Designing a minibinder against an RRM domain-containing protein

Target sequence: MRSSAEVRLLVRNIAKGVSSTEIAELFAPFGCDPERIALPRDRRTRRRKGIAYVIVANGRLAAAAIEALQHAVLAEKTVTVEIADERPPKPPRGRRFSAPR

Starting binder: SYYRRSRYGGVIIRRFRVRDANGRELPLFLVVRTPEGRPRRAFLVLDGDYYPASPEQFERLRAAIDRSDEELAREAVRILRELTGEDFRLVPLQ

The two are predicted to dock like this:
């Protein structure tokens, strides 16, 4: 029953020219899924927010990635790596139907 | 120079394949921390389990980085055997 649940990592200080491929190469030792790397953009400006989200397979790999990659340099900027605070998806707000409980 | 070309700065990552005594192939990664371009420490990640190198093991890895990928791979596997107490063999590159 002990979960080896995936862990979401937050990488900060990502230079604007960094690709998801470059992030995948950096996190490859830790079991990252390159298809699930996120590089969010600000909705208003359309510019990258300077962060990335990376999924690794379990907490041991997350701790190893945080230790090994802390203050790595990527595209001339020093990144930081931390566990992302994952929140559950919000339920839909609209009343699409009178749902039973 | 004790580093040649960091792939992205601050860290060097190499991937190998090894075979255990039962013939199972496993991925082995070597991760070397190189803050400000200086190798400072290393560890191995074997199929999701990680093993920090001792200072003496790290110096052997650092020396091998300057020589060749093949010498680095052989040294990494020697160190893996030391850290695990198990016999692993390097799978040749194709």
């Amino acid at each position: 029953m002990r979960s080896s649940a995936e862990v979401r990592l937050l990488v900060r200080n990502i230079a604007k020219g960094v690709s998801s491929t470059e992030i995948a190469e950096l996190f490859a030792p830790f079991g990252c899924d390159p298809e699930r790397i996120a590089l969010p953009r600000d909705r208003r400006t359309r510019r990258r927010k300077g962060i990335a989200y990376v999924i690794v397979a379990n907490g041991r790999l997350a701790a190893a990635a945080i230790e090994a990659l802390q203050h790595a340099v990527l595209a001339e900027k020093t990144v930081t790596v931390e566990i992302a605070d994952e929140r559950p998806p919000k339920p839909p707000r609209g009343r699409r139907f009178s749902a039973p409980r | 120079s004790y580093y040649r070309r960091s792939r992205y700065g601050g860290v060097i990552i190499r991937r190998f394949r090894v075979r255990d005594a039962n013939g199972r192939e496993l991925p082995l990664f070597l991760v070397v921390r190189t803050p400000e371009g200086r190798p400072r420490r290393a560890f191995l990640v074997l199929d999701g389990d990680y093993y920090p190198a001792s200072p003496e093991q790290f110096e052997r890895l650092r020396a091998a980085i300057d020589r060749s990928d093949e010498e680095l791979a052989r040294e990494a596997v020697r160190i893996l055997r030391e850290l695990t107490g198990e016999d692993f063999r390097l799978v040749p590159l194709q």

The structures and binding outcomes here are computed estimates, presumably reasonable, and none has been measured.

Round 1. The template, meaning the best design so far, is initially the starting binder. True or false: p.Phe43Trp, in binder strand 3, is predicted to outperform it. Result: False, the two tie. Trp43 keeps phenylalanine's packing on target Ala68 and also reaches Glu67. Elsewhere, binder Tyr8 gains a hydrogen bond to the target's Leu26 backbone, while binder Arg33 loses its bond to Ala68. These changes may cancel. Phe43 stays.

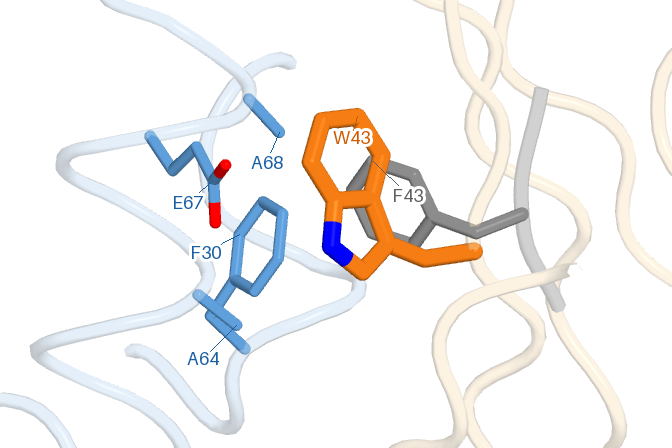
p.Phe43Trp near target Ala64, Glu67 and Ala68, with the old side chain gray, the new one orange and target residues blue. Dashes in these pictures mark polar contacts in a single prediction; a bond that most other predictions lack is treated as absent in the text.

Round 2. Is the p.Tyr50Leu variant, altered in strand 4, predicted to bind worse than the template? Result: No, far better. Both side chains pack on Ala64 in a target helix, so the contacts alone do not explain the gain. A compact, nonpolar leucine may fit that surface more comfortably than a long phenolic side chain. Leu50 joins the template.

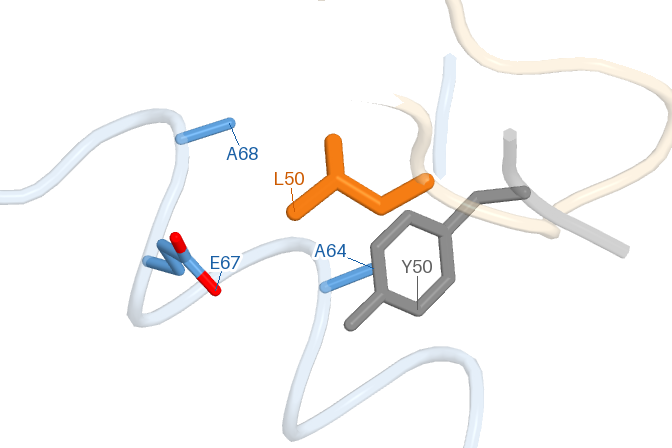
p.Tyr50Leu near target Ala64, Glu67 and Ala68.

Round 3. Do p.Ile13Leu and p.Val31Ala, in strands 1 and 2, together make a stronger predicted binder? Result: No, a weaker one. Leu13 retains isoleucine's contacts with target Leu26 and Pro29. Ala31 gives up valine's packing on Pro29 and only grazes Phe30 and Ala68, although binder Val45 gains contact with target Leu61. Thinner packing is a plausible cause, but neither substitution is isolated. Both are dropped.

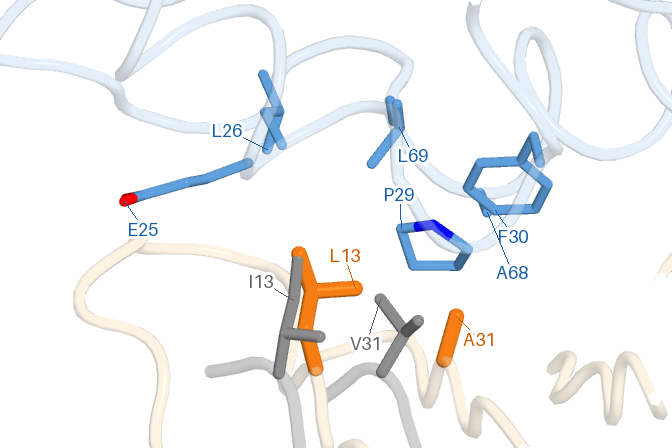
p.Ile13Leu and p.Val31Ala near target Leu26, Pro29, Phe30 and Ala68.

Round 4. Is any binding benefit expected from the loop substitution p.Gly10Asn? Result: Yes, a predicted benefit. Gly10 only brushes target Val73, and Asn10 has no consistent target contact, so the contacts leave this unexplained. Asparagine may influence the loop's shape. The template now carries Asn10 and Leu50.

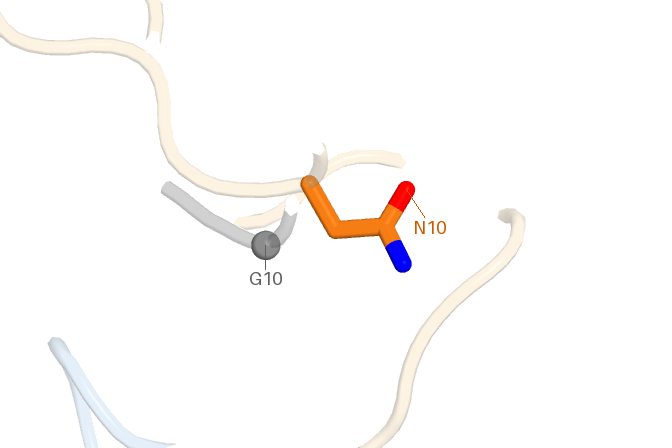
p.Gly10Asn, with the old binder superposed on the new pose and no target residue near enough to draw.

Round 5. True or false: p.Leu50Glu should outperform the template in modelled binding. Result: False, it falls far short. Leu50 in the template packs on target Arg60 and Ala64. Glu50 loses that packing and brings its negative charge close to target Glu67, where repulsion is likely. Binder Asn10 gains a hydrogen bond to the target's His71 backbone, apparently too little to compensate. Leu50 stays.

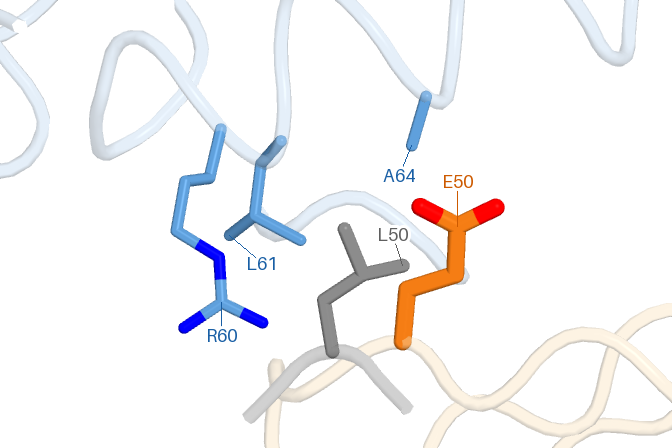
p.Leu50Glu near target Arg60, Leu61 and Ala64.

Round 6. Is the p.Leu50Arg variant a worse predicted binder than the template? Result: Yes, far worse. Arg50 trades leucine's packing for a salt bridge with target Glu67, while binder Arg41 loses its own bridge to that residue. Binder Asn10 gains contacts along target His71 to Val73, but binder Tyr8 loses its backbone bond to Val73, and Val11 leaves target Ala72. Complementary charge seems a poor replacement for nonpolar fit. The template stands.

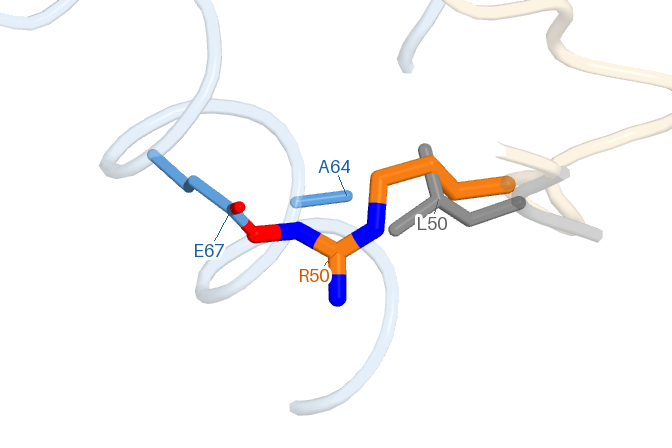
p.Leu50Arg near target Ala64 and Glu67, with the old binder superposed on the new pose.

Round 7. Is the p.Leu50Trp variant expected to bind more strongly? Result: No, much more weakly. Trp50 packs on target Ala64 and Glu67 instead of Arg60 and Ala64, and binder Asn10 again gains contacts along target His71 to Val73. Together with the tyrosine result, this suggests that a large ring fits poorly here, even a hydrophobic one. Leu50 is retained.

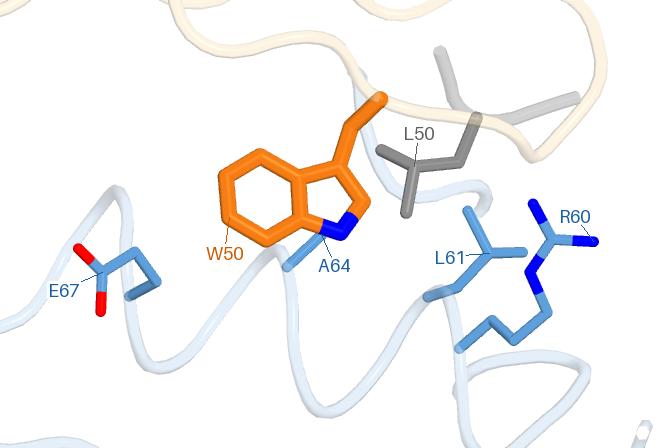
p.Leu50Trp near target Arg60, Leu61, Ala64 and Glu67.

Round 8. Is there any predicted benefit from p.Arg33Lys, in strand 2? Result: No benefit, no harm. Arg33 packs on target Ala68 and hydrogen-bonds to the backbone of Ala68 and Gln70. Lys33 keeps the packing and bonds to the backbone of Glu67 and Gln70. Either long, positive side chain seems able to serve this end of the helix. Arg33 stays.

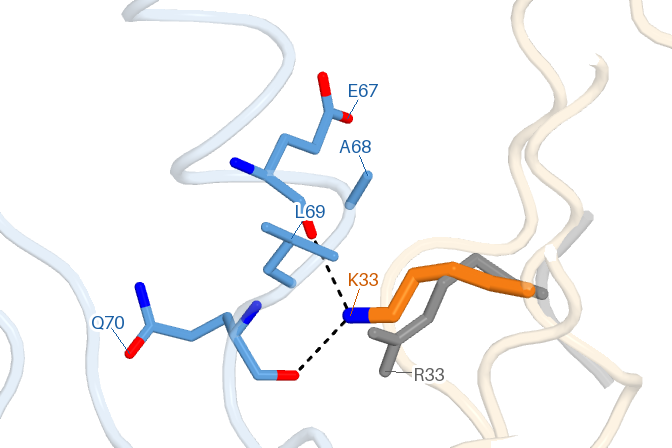
p.Arg33Lys near target Glu67, Ala68, Leu69 and Gln70.

Round 9. True or false: p.Phe29Leu, in strand 2, combined with p.Leu50Asp is predicted to outperform the template. Result: False, it does far worse. In the template, binder Phe29 rests on target Ala28 and Pro29, and Leu50 on Arg60 and Ala64. The variant cannot be placed reliably, so its contacts are unknown. Losing the ring, adding charge at position 50, or both could be responsible. Neither substitution is kept.

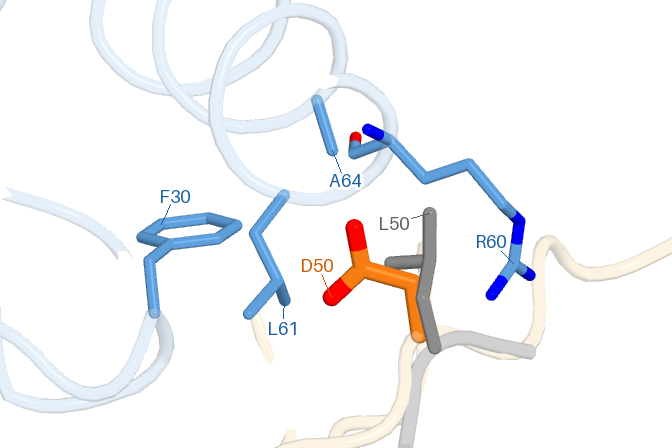
p.Leu50Asp near target Arg60, Leu61 and Ala64, with the variant superposed on the earlier design's pose.

Round 10. Do p.Val45Leu, in strand 3, and p.Leu50Gln together worsen predicted binding? Result: Yes, greatly. Val45 lightly touches target Pro29 and Leu61, whereas Leu45 packs on Phe30. Gln50 keeps Ala64 but loses Arg60. Binder Asn10 gains hydrogen bonds to the target's His71 and Val73 backbone, while binder Tyr8 loses its bond to Val73. A polar residue 50 is a likely liability, though Leu45 may contribute. Both are discarded.

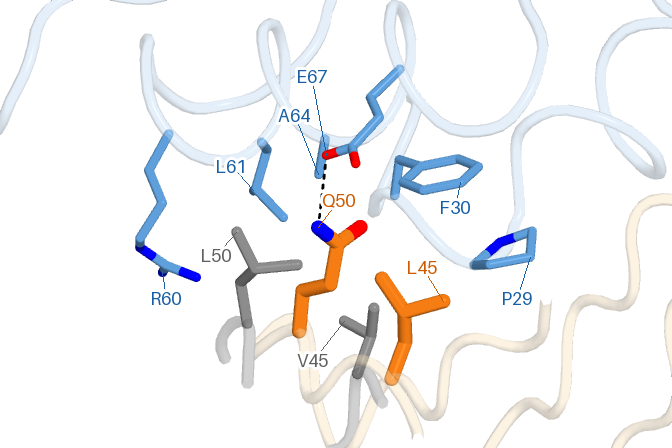
p.Val45Leu and p.Leu50Gln near target Pro29, Phe30, Arg60, Leu61 and Ala64.

Round 11. Do p.Arg41Leu, in strand 3, and p.Leu50Lys give a stronger modelled binder? Result: No, a far weaker one. Arg41 packs on target Glu67 and forms a salt bridge with it, whereas Leu41 makes no lasting contact. Lys50 takes over the bridge but abandons leucine's packing, and binder Phe43 gains contact with target Phe30. This echoes round 6, although the cost cannot be divided between the substitutions. The template is unchanged.

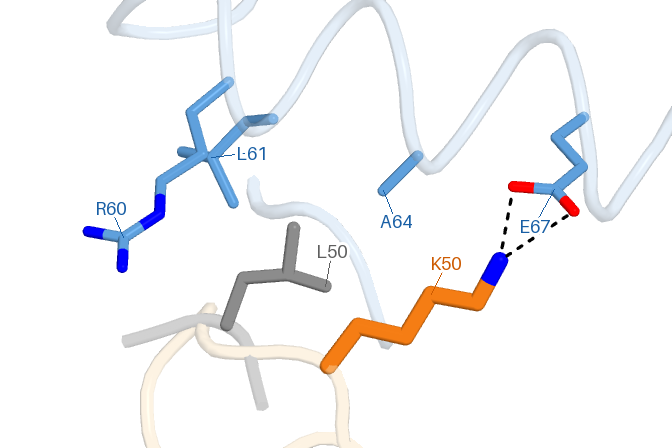
p.Leu50Lys near target Arg60, Leu61, Ala64 and Glu67.

Round 12. Is any benefit expected from p.Val11Tyr, in strand 1, together with p.Arg33Ile? Result: None, the pair is a large liability. Val11 packs on target Leu69 and Ala72, while Tyr11 meets Leu26, Ala68 and Leu69. Ile33 still packs on Ala68 but cannot make arginine's hydrogen bonds. The binder shifts on the target, perhaps to accommodate the tyrosine, though neither substitution is tested alone. Both are dropped.

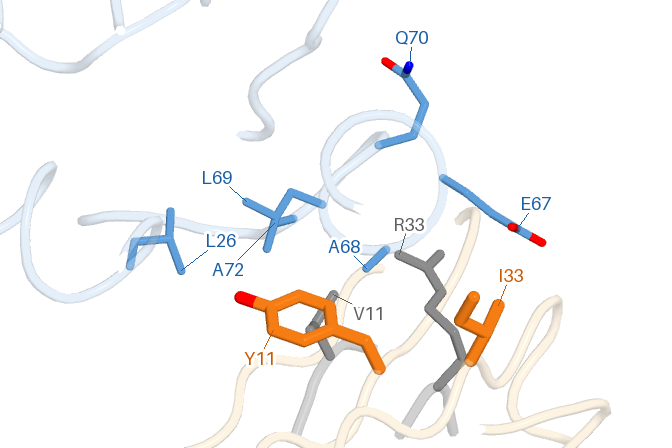
p.Val11Tyr and p.Arg33Ile near target Leu26, Ala68, Leu69, Gln70 and Ala72.

Round 13. True or false: p.Phe29Leu with p.Val45Met should outperform the template in predicted binding. Result: False, it falls far behind. No dependable pose emerges to show what replaces Phe29's packing on target Ala28 and Pro29, or Val45's light contacts. Sharing p.Phe29Leu with round 9 casts suspicion on the loss of the ring, without proving it responsible. The template stands.

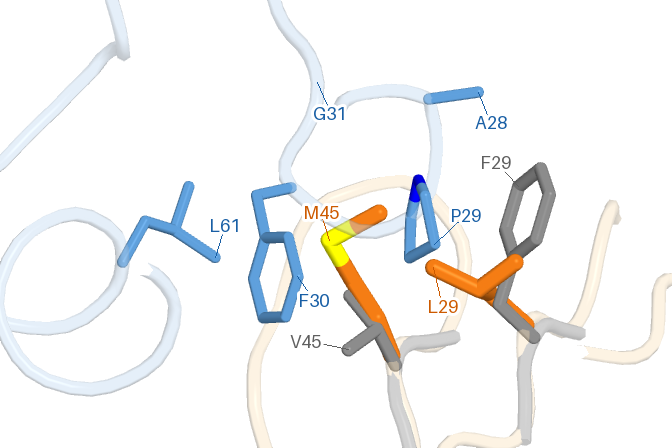
p.Phe29Leu and p.Val45Met near target Ala28, Pro29, Phe30 and Leu61, with the variant superposed on the earlier design's pose.

Round 14. Is the loop variant p.Gly48Ala predicted to bind worse than the template? Result: No, they are comparable. Glycine and alanine both just skim target Leu61, so the added methyl group seems to have little to do. Gly48 stays.

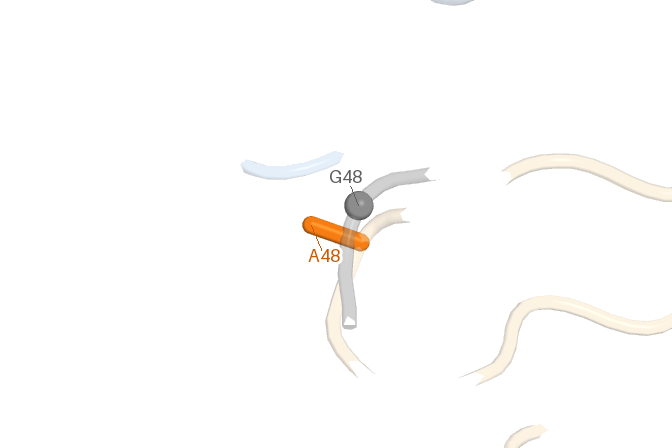
p.Gly48Ala, with no target residue near enough to draw.

Round 15. Do p.Phe29Trp and p.Asp49Glu, the latter in strand 4, make a stronger predicted binder? Result: Yes, stronger. Trp29 packs on target Ala28 and Pro29 as phenylalanine does, and its broader ring may cover them better. Asp49, which pairs with target Arg60 in the starting design, has no persistent contact in the template, and neither does Glu49. That points toward tryptophan, but the credit belongs to the pair. Both join the template.

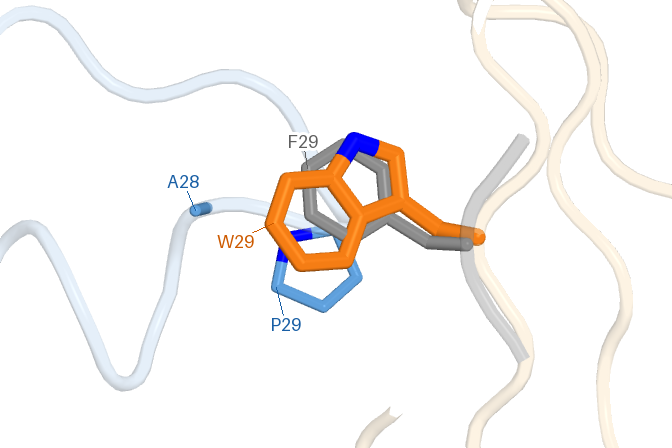
p.Phe29Trp near target Ala28 and Pro29.

Round 16. Is any benefit predicted from p.Arg33Leu? Result: No benefit, no harm. Leu33 keeps the packing on target Ala68 but loses arginine's hydrogen bonds to the Ala68 and Gln70 backbone. Binder Val11 also loses contact with target Ala72, and binder Phe43 with Glu67. The hydrogen bonds appear dispensable, so their loss alone is unlikely to explain round 12. Arg33 stays.

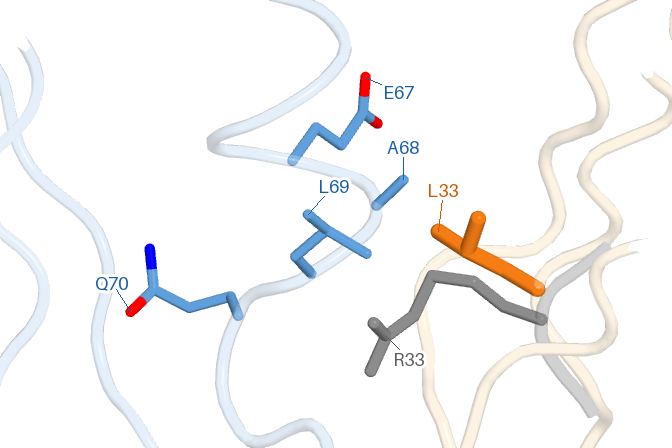
p.Arg33Leu near target Glu67, Ala68, Leu69 and Gln70.

The best design comes from round 15 and carries p.Gly10Asn, p.Phe29Trp, p.Asp49Glu and p.Tyr50Leu. It is predicted to bind far better than the starting binder, with a confidently modelled interface.

Final binder: SYYRRSRYGNVIIRRFRVRDANGRELPLWLVVRTPEGRPRRAFLVLDGELYPASPEQFERLRAAIDRSDEELAREAVRILRELTGEDFRLVPLQ

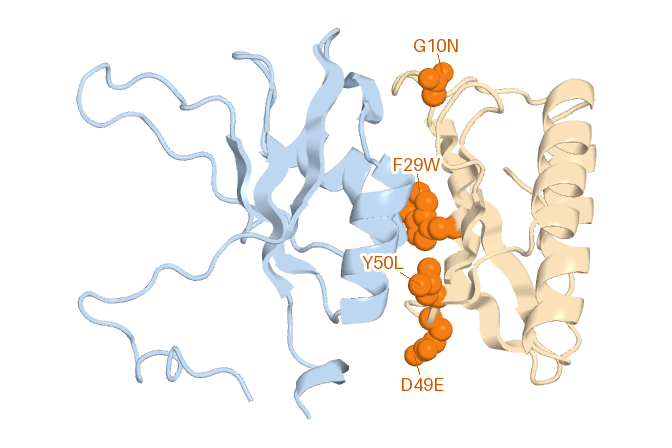
The final complex, with the target pale blue, the binder pale orange and side chains that differ from the start as orange spheres.

The predictions favor a largely nonpolar strand face against the target's helices. The clearest preference is for leucine at binder position 50, on target Arg60 and Ala64. They favor an aromatic residue at binder position 29 over target Ala28 and Pro29, with Trp29 helping when paired with Glu49. Binder Ile13 and Val31 complete the packing around target Leu26, Pro29 and Phe30, and binder Phe43 covers Ala64, Glu67 and Ala68.

The favored design also keeps binder Arg41 paired with target Glu67, Val11 on target Ala72, and Tyr8 bonded backbone to backbone with target Val73. Asn10 helps for reasons the contacts do not reveal. Binder position 33 accepts arginine, lysine or leucine, all of which pack on target Ala68.

Above all, the predictions disfavor charge or a large ring at binder position 50, even when it adds a salt bridge. On the weaker evidence of paired substitutions, they also discourage glutamine there, smaller side chains at binder positions 29 and 31, a bulky one at 11, and removal of Arg41.